A protein surface rich in arginine and lysine poses a mixed chemical problem. These side chains end in positive charges, but they also have long hydrocarbon stems, and they move freely in water. A binder must balance charge pairing, close packing and hydrogen bonding to hold them. Here an antibody Fv faces such a site on a PCRF domain-containing protein, where a short loop joins two helices. All structures and binding effects described below are computed, and none has been measured.

Target sequence: MVVTVDDIKAFEKLKLISQIAPVKERISSFERKHGCRLKAFEERLKQLPEDFERWDDFIEWKAYADSLKDLESRLKKIEDATDFRIAPG

Starting antibody: VH: EVQLLESGGGLVQPGGSLRLSCAASGFTFSSYGMSWVRQAPGKGLEWVSAIDGKDGRTYYADSVKGRFTISRDNSKNTLYLQMNSLRDEDTAVYYCAKLDEEGGFGRLSDWGQGTLVTVSS VL: DIQMTQSPSSLSASVGDRVTITCQASQDIEKFINWYQQRPGKAPKLLIFEAKKLHTGVPSRFSGSGSGTDFTFTISSLQPEDIATYYCQQDVAYPWTFGQGTKLEIK

Computed backbone of the complex, before any changes:
Amino acid sequence: MVVTVDDIKAFEKLKLISQIAPVKERISSFERKHGCRLKAFEERLKQLPEDFERWDDFIEWKAYADSLKDLESRLKKIEDATDFRIAPG
Amino acid sequence: EVQLLESGGGLVQPGGSLRLSCAASGFTFSSYGMSWVRQAPGKGLEWVSAIDGKDGRTYYADSVKGRFTISRDNSKNTLYLQMNSLRDEDTAVYYCAKLDEEGGFGRLSDWGQGTLVTVSS
Amino acid sequence: DIQMTQSPSSLSASVGDRVTITCQASQDIEKFINWYQQRPGKAPKLLIFEAKKLHTGVPSRFSGSGSGTDFTFTISSLQPEDIATYYCQQDVAYPWTFGQGTKLEIK
């Protein structure tokens, strides 16, 4: 059995894709609940009375949004690197 | 191929009621949010209402709140708009539209041909 | 509510011309603007989403740019079939709002 660099990259890519899907779904659930996107929700919080549920939702939503940025950045790095490694010397 | 076909439009007097239907095909209806958008003759587009595919949450423009009710029957792949207490300003072509959940929150990726509602005294 | 102000309301241009339409949001909407084409007597059709991404099957002569509050829609080389009214729309918060439209005619 031979494990190549391309095999490892394919596994890493699939792993990231599987991690991204549930993160996107959680973000979507917040969007449906609040009828807006995260930044619009954050602006809304600045103008509304304090509310523990809205604040708890914001904290969780922001954490998922930051996680999605990180996961997508990592996926892009793997995709960009494949051009250099498709033709090993 | 996504297809959306509106029906139920017609002529009605102020204060009357109509129910619009939108038959959907070419996609998993229950997985996607849906929306109604209207266009008065010679005017621009105005969002009316939306219903999500996950929780069934509903959303309405202020101009129709309390008078219109959006609903869906996933077993029939059909979206509805119950319009009550109709006013002259509700006269418009009403479009059924599909939300694109993967690409955006309010992105209306596919539209029907529209059905005309005329409210005339 | 977020207002979308579109300019110009109408314009006339020749085949092959570069056409530019602008849209201004009353608050920061990041990249979350969509552009629709509505040909005479037809339903609207999505062209561009997230400010600059082309919807499937949309010709590359259509493009979008901008972020925040100021956005631009461009047709690089106008074709006869581009006769339509064009609308911008924000999708950051309900109620979703459209610009008033730009009617494009060909000389």

Residues are numbered sequentially along each chain, without a standard antibody scheme. Antibody residues are labelled heavy or light. At the start, heavy CDR-H2 meets target Arg32 and Lys33, while CDR-H3 and light CDR-L3 gather around the target loop of Gly35, Cys36 and Arg37. Light CDR-L1 reaches target Arg37 and Lys39.

## Step 1: Heavy position 106

The first substitution is heavy Gly106 to Leu in CDR-H3, where the glycine only grazes target Arg37. Predicted affinity is about the same, and the starting design is retained. Leucine also makes only glancing contact with that arginine, so its extra bulk apparently finds little to pack against.

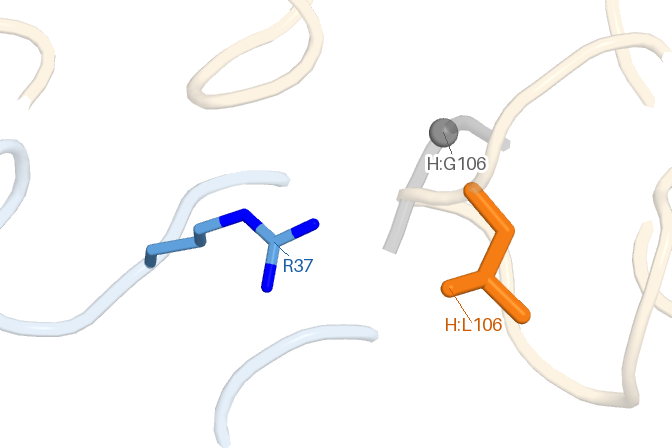
Heavy Gly106 to Leu beside target Arg37, with the old side chain in gray, the new one in orange and target residues in blue. Each close-up shows one of several predicted models, with close polar atoms joined by dashes; the discussion ignores those that don't recur across predictions.

## Step 2: Heavy 52, light 32 and light 94

This step combines heavy Asp52 to Tyr, light Phe32 to His and light Tyr94 to Trp. The original residues lie against target Arg32, Arg37 and Gly35, respectively, and light Tyr94 also makes a backbone hydrogen bond to Gly35.

The calculation disfavors the combination, and it is dropped. The complex cannot be modelled with confidence, so there are no reliable new contacts to read and no single substitution can be blamed.

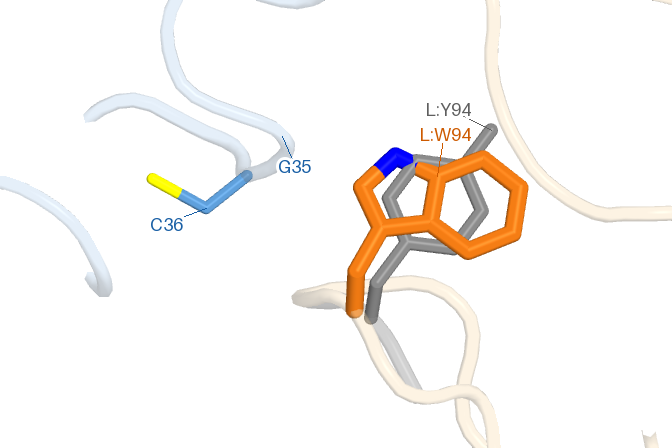
Light Tyr94 to Trp, shown with target Gly35 and Cys36.

## Step 3: Light position 32

Light Phe32, whose CDR-L1 ring rests against target Arg37, is changed to Tyr. Predicted affinity rises, making this the best design so far.

Tyrosine packs against the same arginine. Aromatic rings suit the flat, positive guanidinium group, and a hydroxyl may suit these polar surroundings better than a bare ring edge. No new hydrogen bond appears, however, so the contacts leave the gain unexplained.

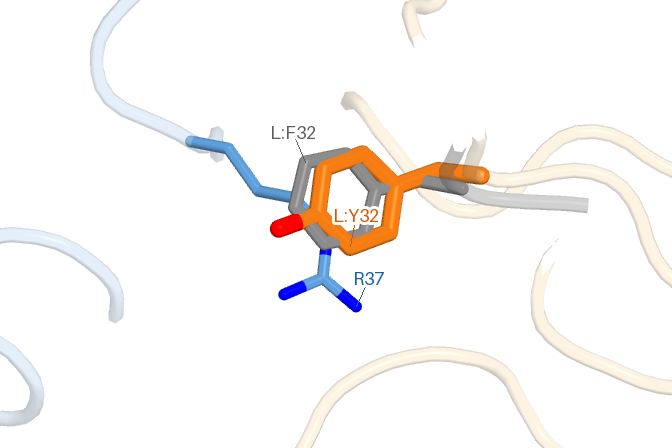
Light Phe32 to Tyr next to target Arg37.

## Step 4: Light position 94

Next comes light Tyr94 to Asn. The tyrosine sits against target Gly35, and their backbones share a hydrogen bond. The substitution is predicted to be harmless but no improvement, so tyrosine stays.

Asparagine preserves both interactions and adds hydrogen bonds to target Arg44, while heavy Tyr59 and light Trp96 move against Gly35. Exposed hydrogen bonds often do little more than replace bonds to water, which may be why these additions bring no advantage.

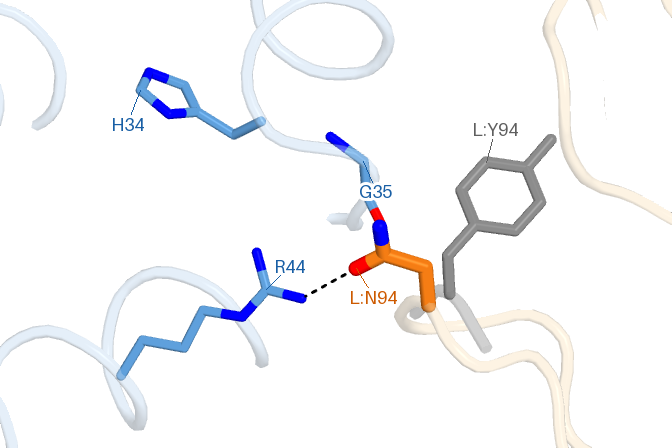
Light Tyr94 to Asn with target His34, Gly35 and Arg44.

## Step 5: Light position 93

Light Ala93 touches target Cys36, and this step changes Ala93 to Val. The variant ranks lower and is set aside.

Valine still contacts the cysteine, but heavy Arg57 loses its packing on target Arg32, and light Asp28 loses its packing on target Lys39. A branched side chain in the middle of the site may nudge the partners apart at the edges.

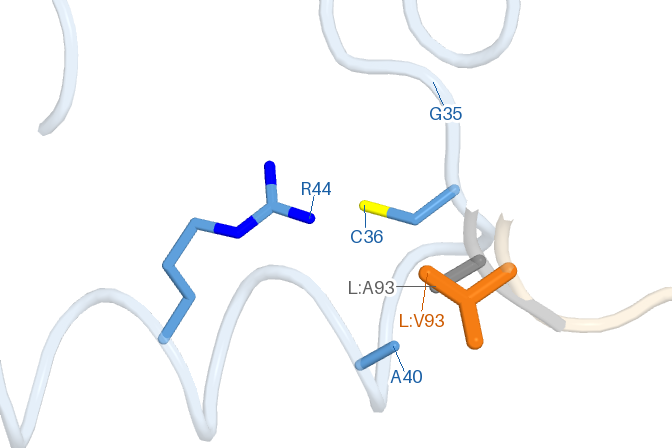
Light Ala93 to Val among target Gly35, Cys36, Ala40 and Arg44.

## Step 6: Heavy position 55

In CDR-H2, heavy Asp55 forms a salt bridge with target Arg32. Changing Asp55 to Gly is predicted to be harmful, so the aspartate is kept.

Glycine makes no lasting target contact, and neighboring heavy Lys54 also lets go of Arg32. Loss of the charge pair is the likely cause, perhaps compounded by a more flexible loop.

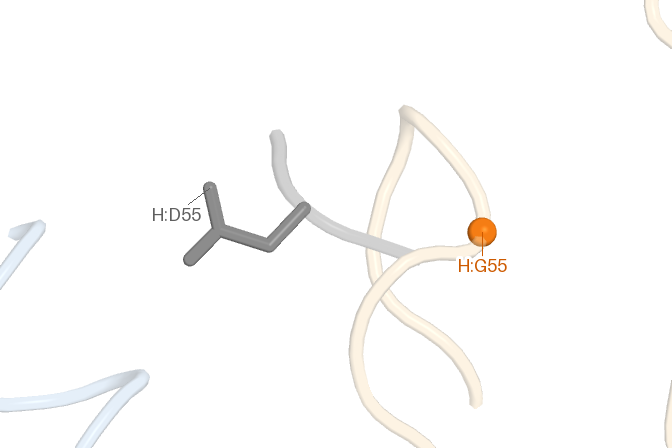
Heavy Asp55 to Gly, with the old binder laid onto the new pose and no target residue near enough to draw.

## Step 7: Heavy positions 55, 59 and 103

The substitutions here are heavy Asp55 to Gln, Tyr59 to Asp and Gly103 to His. All the old residues face target Arg32: the aspartate pairs with its charge, the tyrosine hydrogen-bonds to its backbone, and the glycine brushes it. Predicted affinity falls, and none is adopted.

None of the new residues holds a steady contact. Heavy Arg57 finds the backbone of target Arg32 and Lys33, apparently without making up the loss. The result agrees with step 6 on the value of the salt bridge, though it cannot separate the substitutions.

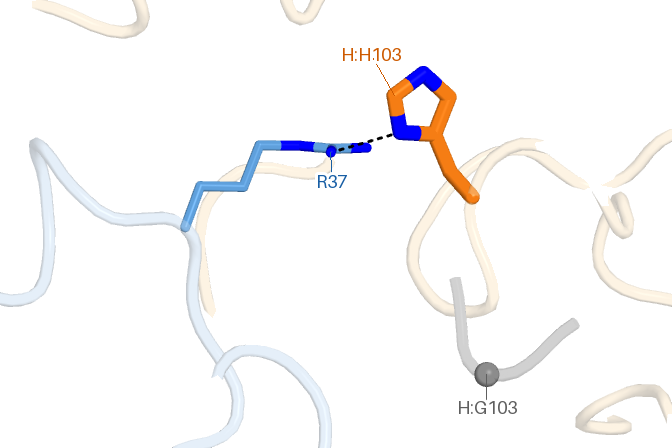
Heavy Gly103 to His near target Arg37, with the old binder laid onto the new pose.

## Step 8: Light position 94

Light Tyr94, with its packing and backbone bond to target Gly35, is now changed to Met. Predicted affinity is essentially unchanged, and the design from step 3 remains the best so far.

Methionine keeps both interactions, although light Ala93 loses touch with target Cys36. As with asparagine, the tolerance probably reflects a bond made by the main chain, which needs no particular side chain.

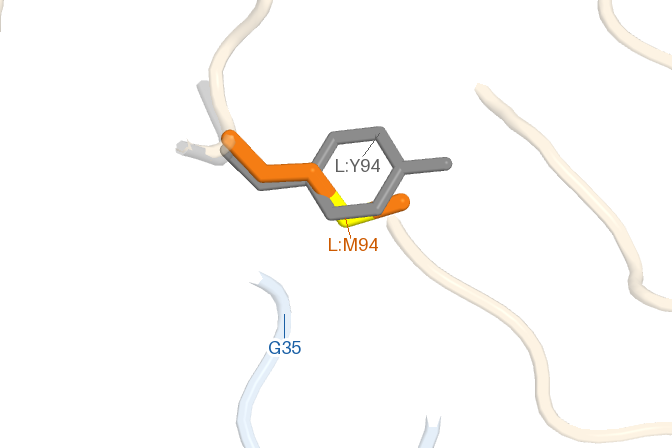
Light Tyr94 to Met against target Gly35.

## Step 9: Light position 92

Light Val92 lies against target Arg37 and hydrogen-bonds to it, backbone to backbone. With Val92 to Tyr, predicted affinity is higher, and this becomes the best design so far.

Tyrosine retains those contacts and extends to target Ala40, packing on it and hydrogen-bonding to its backbone. That longer reach plausibly explains the gain. The heavy chain also resettles: Tyr59 and Phe105 pack on target Arg32, and Gly103 bonds to target Ser28. Heavy Lys54, Asp55 and Arg57 lose contacts with Arg32, including the salt bridge, so that loss can apparently be outweighed.

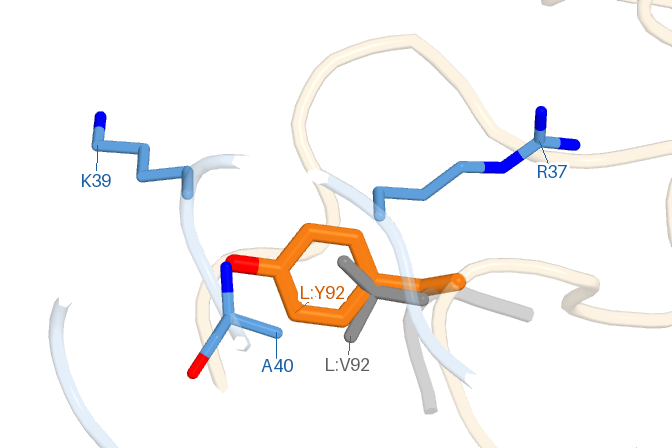
Light Val92 to Tyr with target Arg37, Lys39 and Ala40.

## Step 10: Light position 94

Light Tyr94 to Met is tried again, now with tyrosine at light 92. The outgoing residue still packs on target Gly35 and bonds to its backbone. This time the calculation favors the substitution, and it is carried forward.

Methionine makes the same contacts, while heavy Tyr59 and Phe105 stop packing on target Arg32. Nothing here clearly explains the gain. A flexible side chain may better accommodate the resettled interface, and the contrast with step 8 shows why a neutral substitution can merit retesting.

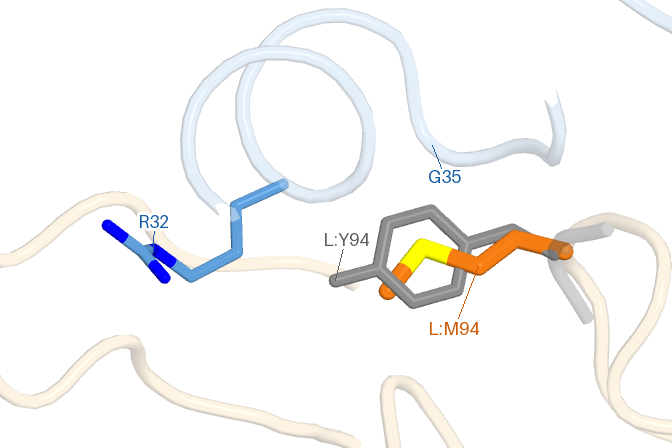
Light Tyr94 to Met, shown with target Arg32 and Gly35.

## Step 11: Heavy position 104

Heavy Gly104 in CDR-H3 has only a faint contact with target Arg37. Changing Gly104 to Leu lowers predicted affinity, so glycine stays.

Leucine merely skims target Arg32. Heavy Lys54 regains contact with that arginine, but heavy Gly103 loses its backbone bond to target Ser28. The loop may need a shape that glycine adopts more easily.

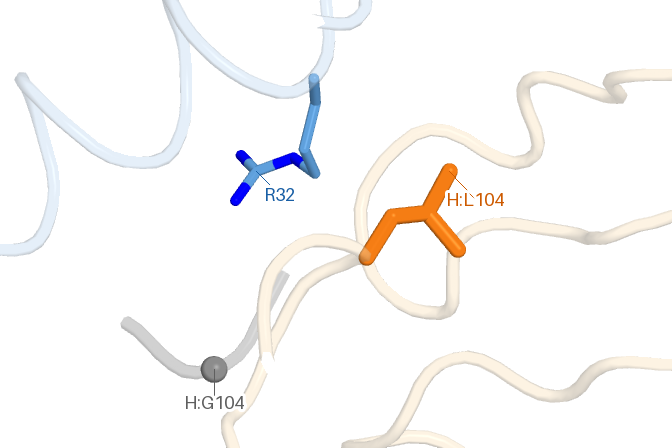
Heavy Gly104 to Leu near target Arg32, with the old binder laid onto the new pose.

## Step 12: Heavy positions 31, 52 and 103

This step joins heavy Ser31 to Asp, Asp52 to Tyr and Gly103 to Asp. The serine has no stable target contact, the aspartate packs and pairs with target Arg32, and the glycine's backbone bonds to target Ser28 and Arg37. Together they are predicted to be helpful, and all enter the best design so far.

Heavy Asp103 forms a salt bridge with target Arg37, despite sitting near the like charge of target Glu31. Heavy Tyr52 packs on Arg32, whose salt bridge passes back to heavy Asp55, and heavy Asp31 makes no steady contact. Heavy Tyr59 gains a backbone partner in target Lys33, and heavy Glu102 escapes a close approach to target Glu25. Better charge matching is a plausible reason, but the credit belongs to the set. Heavy Tyr52 was also in the disfavored set of step 2, so neither result establishes its own effect.

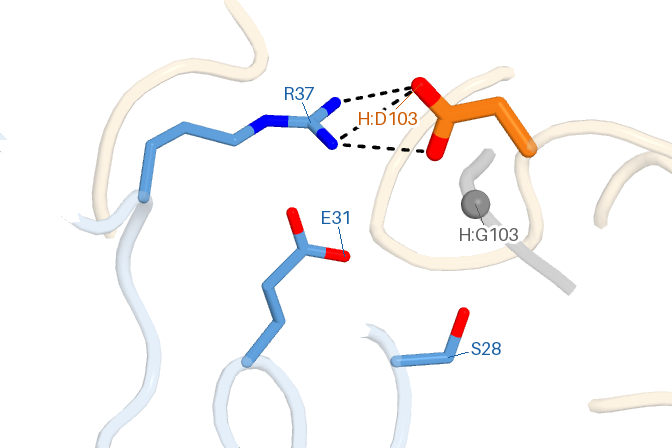
Heavy Gly103 to Asp with target Ser28, Glu31 and Arg37.

## Step 13: Heavy position 105

The ring of heavy Phe105 spans target Glu31, Gly35, Cys36 and Arg37. The Phe105 to Leu variant ranks lower and is not kept.

Leucine touches the same residues except Arg37, and heavy Asp103 loses its salt bridge to that arginine. The broad ring probably helps hold the arginine in position for pairing.

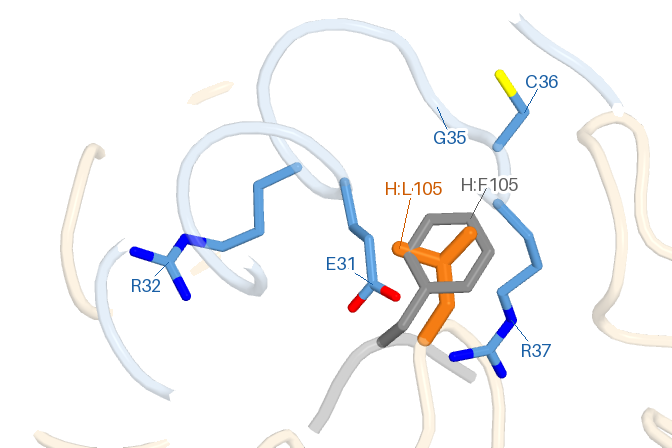
Heavy Phe105 to Leu among target Glu31, Arg32, Gly35, Cys36 and Arg37.

## Step 14: Heavy 107, light 92 and light 94

Heavy Arg107 to Met accompanies light Tyr92 to Phe and light Met94 to Tyr. The arginine has no persistent target contact, and the methionine holds target Gly35. The tyrosine now covers target Arg37, Lys39 and Ala40, with hydrogen bonds to the Arg37 and Ala40 backbones. Predicted affinity is lower, and the set is discarded.

Phenylalanine preserves the packing but has no hydroxyl for Ala40. Light Tyr94 keeps the Gly35 contacts, and heavy Met107 stays out of contact. Heavy Tyr59 gains a bond to Gly35, while heavy Asp103 loses its salt bridge. The lost bonds and the reversal of step 10 could all contribute.

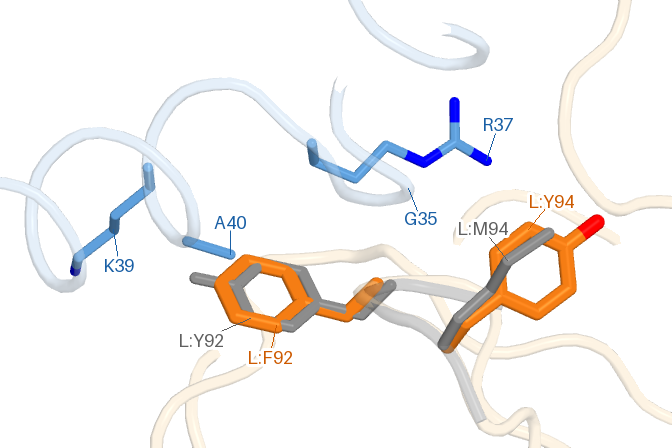
Light Tyr92 to Phe and Met94 to Tyr with target Gly35, Arg37, Lys39 and Ala40.

## Step 15: Heavy position 105

Heavy Phe105, packed across target Glu31 and the Gly35 to Arg37 loop, is changed to Tyr. The substitution is predicted to be harmful, and phenylalanine is retained.

Tyrosine keeps the packing and adds hydrogen bonds to the backbone of target Gly35 and Cys36. Yet, as with leucine, the salt bridge from heavy Asp103 to target Arg37 disappears. Satisfying the hydroxyl may shift the ring enough to disturb that pairing.

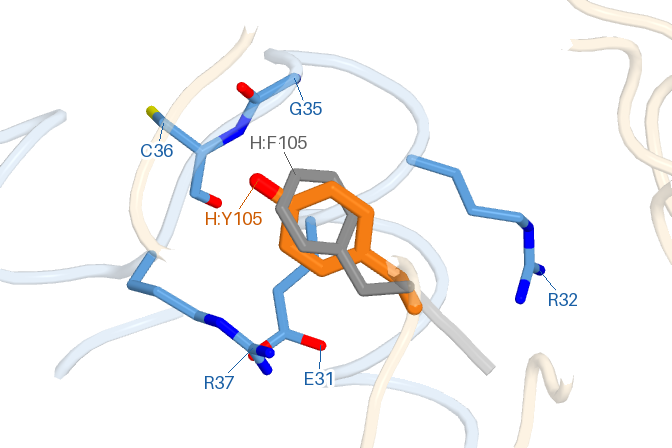
Heavy Phe105 to Tyr among target Glu31, Arg32, Gly35, Cys36 and Arg37.

## What this target wants

The best design overall comes from step 12. It carries heavy Asp31, Tyr52 and Asp103 with light Tyr32, Tyr92 and Met94. Its predicted affinity is far higher than that of the start, and its interface is modelled with confidence.

Final antibody: VH: EVQLLESGGGLVQPGGSLRLSCAASGFTFSDYGMSWVRQAPGKGLEWVSAIYGKDGRTYYADSVKGRFTISRDNSKNTLYLQMNSLRDEDTAVYYCAKLDEEDGFGRLSDWGQGTLVTVSS VL: DIQMTQSPSSLSASVGDRVTITCQASQDIEKYINWYQQRPGKAPKLLIFEAKKLHTGVPSRFSGSGSGTDFTFTISSLQPEDIATYYCQQDYAMPWTFGQGTKLEIK

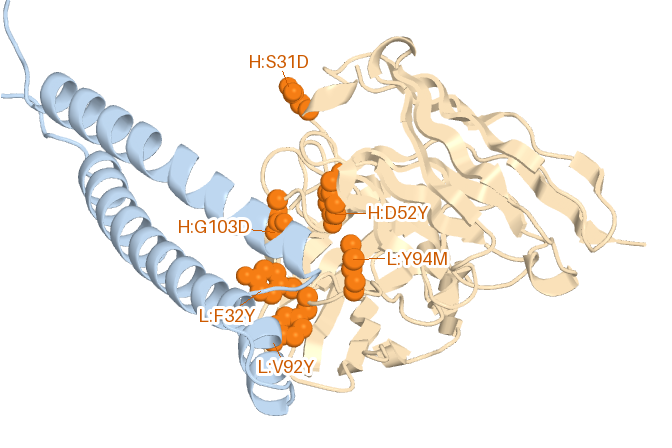
The final complex, with the target in pale blue, the binder in pale orange and side chains that differ from the start as orange spheres.

The predictions favor surrounding the target's arginines with both aromatic rings and acids. Target Arg37 is the center, packed by heavy Phe105 and light Tyr32 and Tyr92, and paired with light Asp91 and heavy Asp103. Target Arg32 takes heavy Tyr52 and Asp55, with heavy Tyr59 bonding to its backbone. Light Asp28 and Glu30 attend to target Lys39, though they and light Asp91 were never varied.

Along the target loop, the calculation favors keeping the backbone bonds from light 92 and 94, with a tyrosine at 92 that reaches Ala40, a small alanine at 93 and, alongside that tyrosine, methionine at 94. It disfavors valine at light 93, leucine at heavy 104, removing the acid at heavy 55, and replacing heavy Phe105 with leucine or tyrosine. Extra bulk or hydrogen bonds appear useful only when they fit the interactions already in place.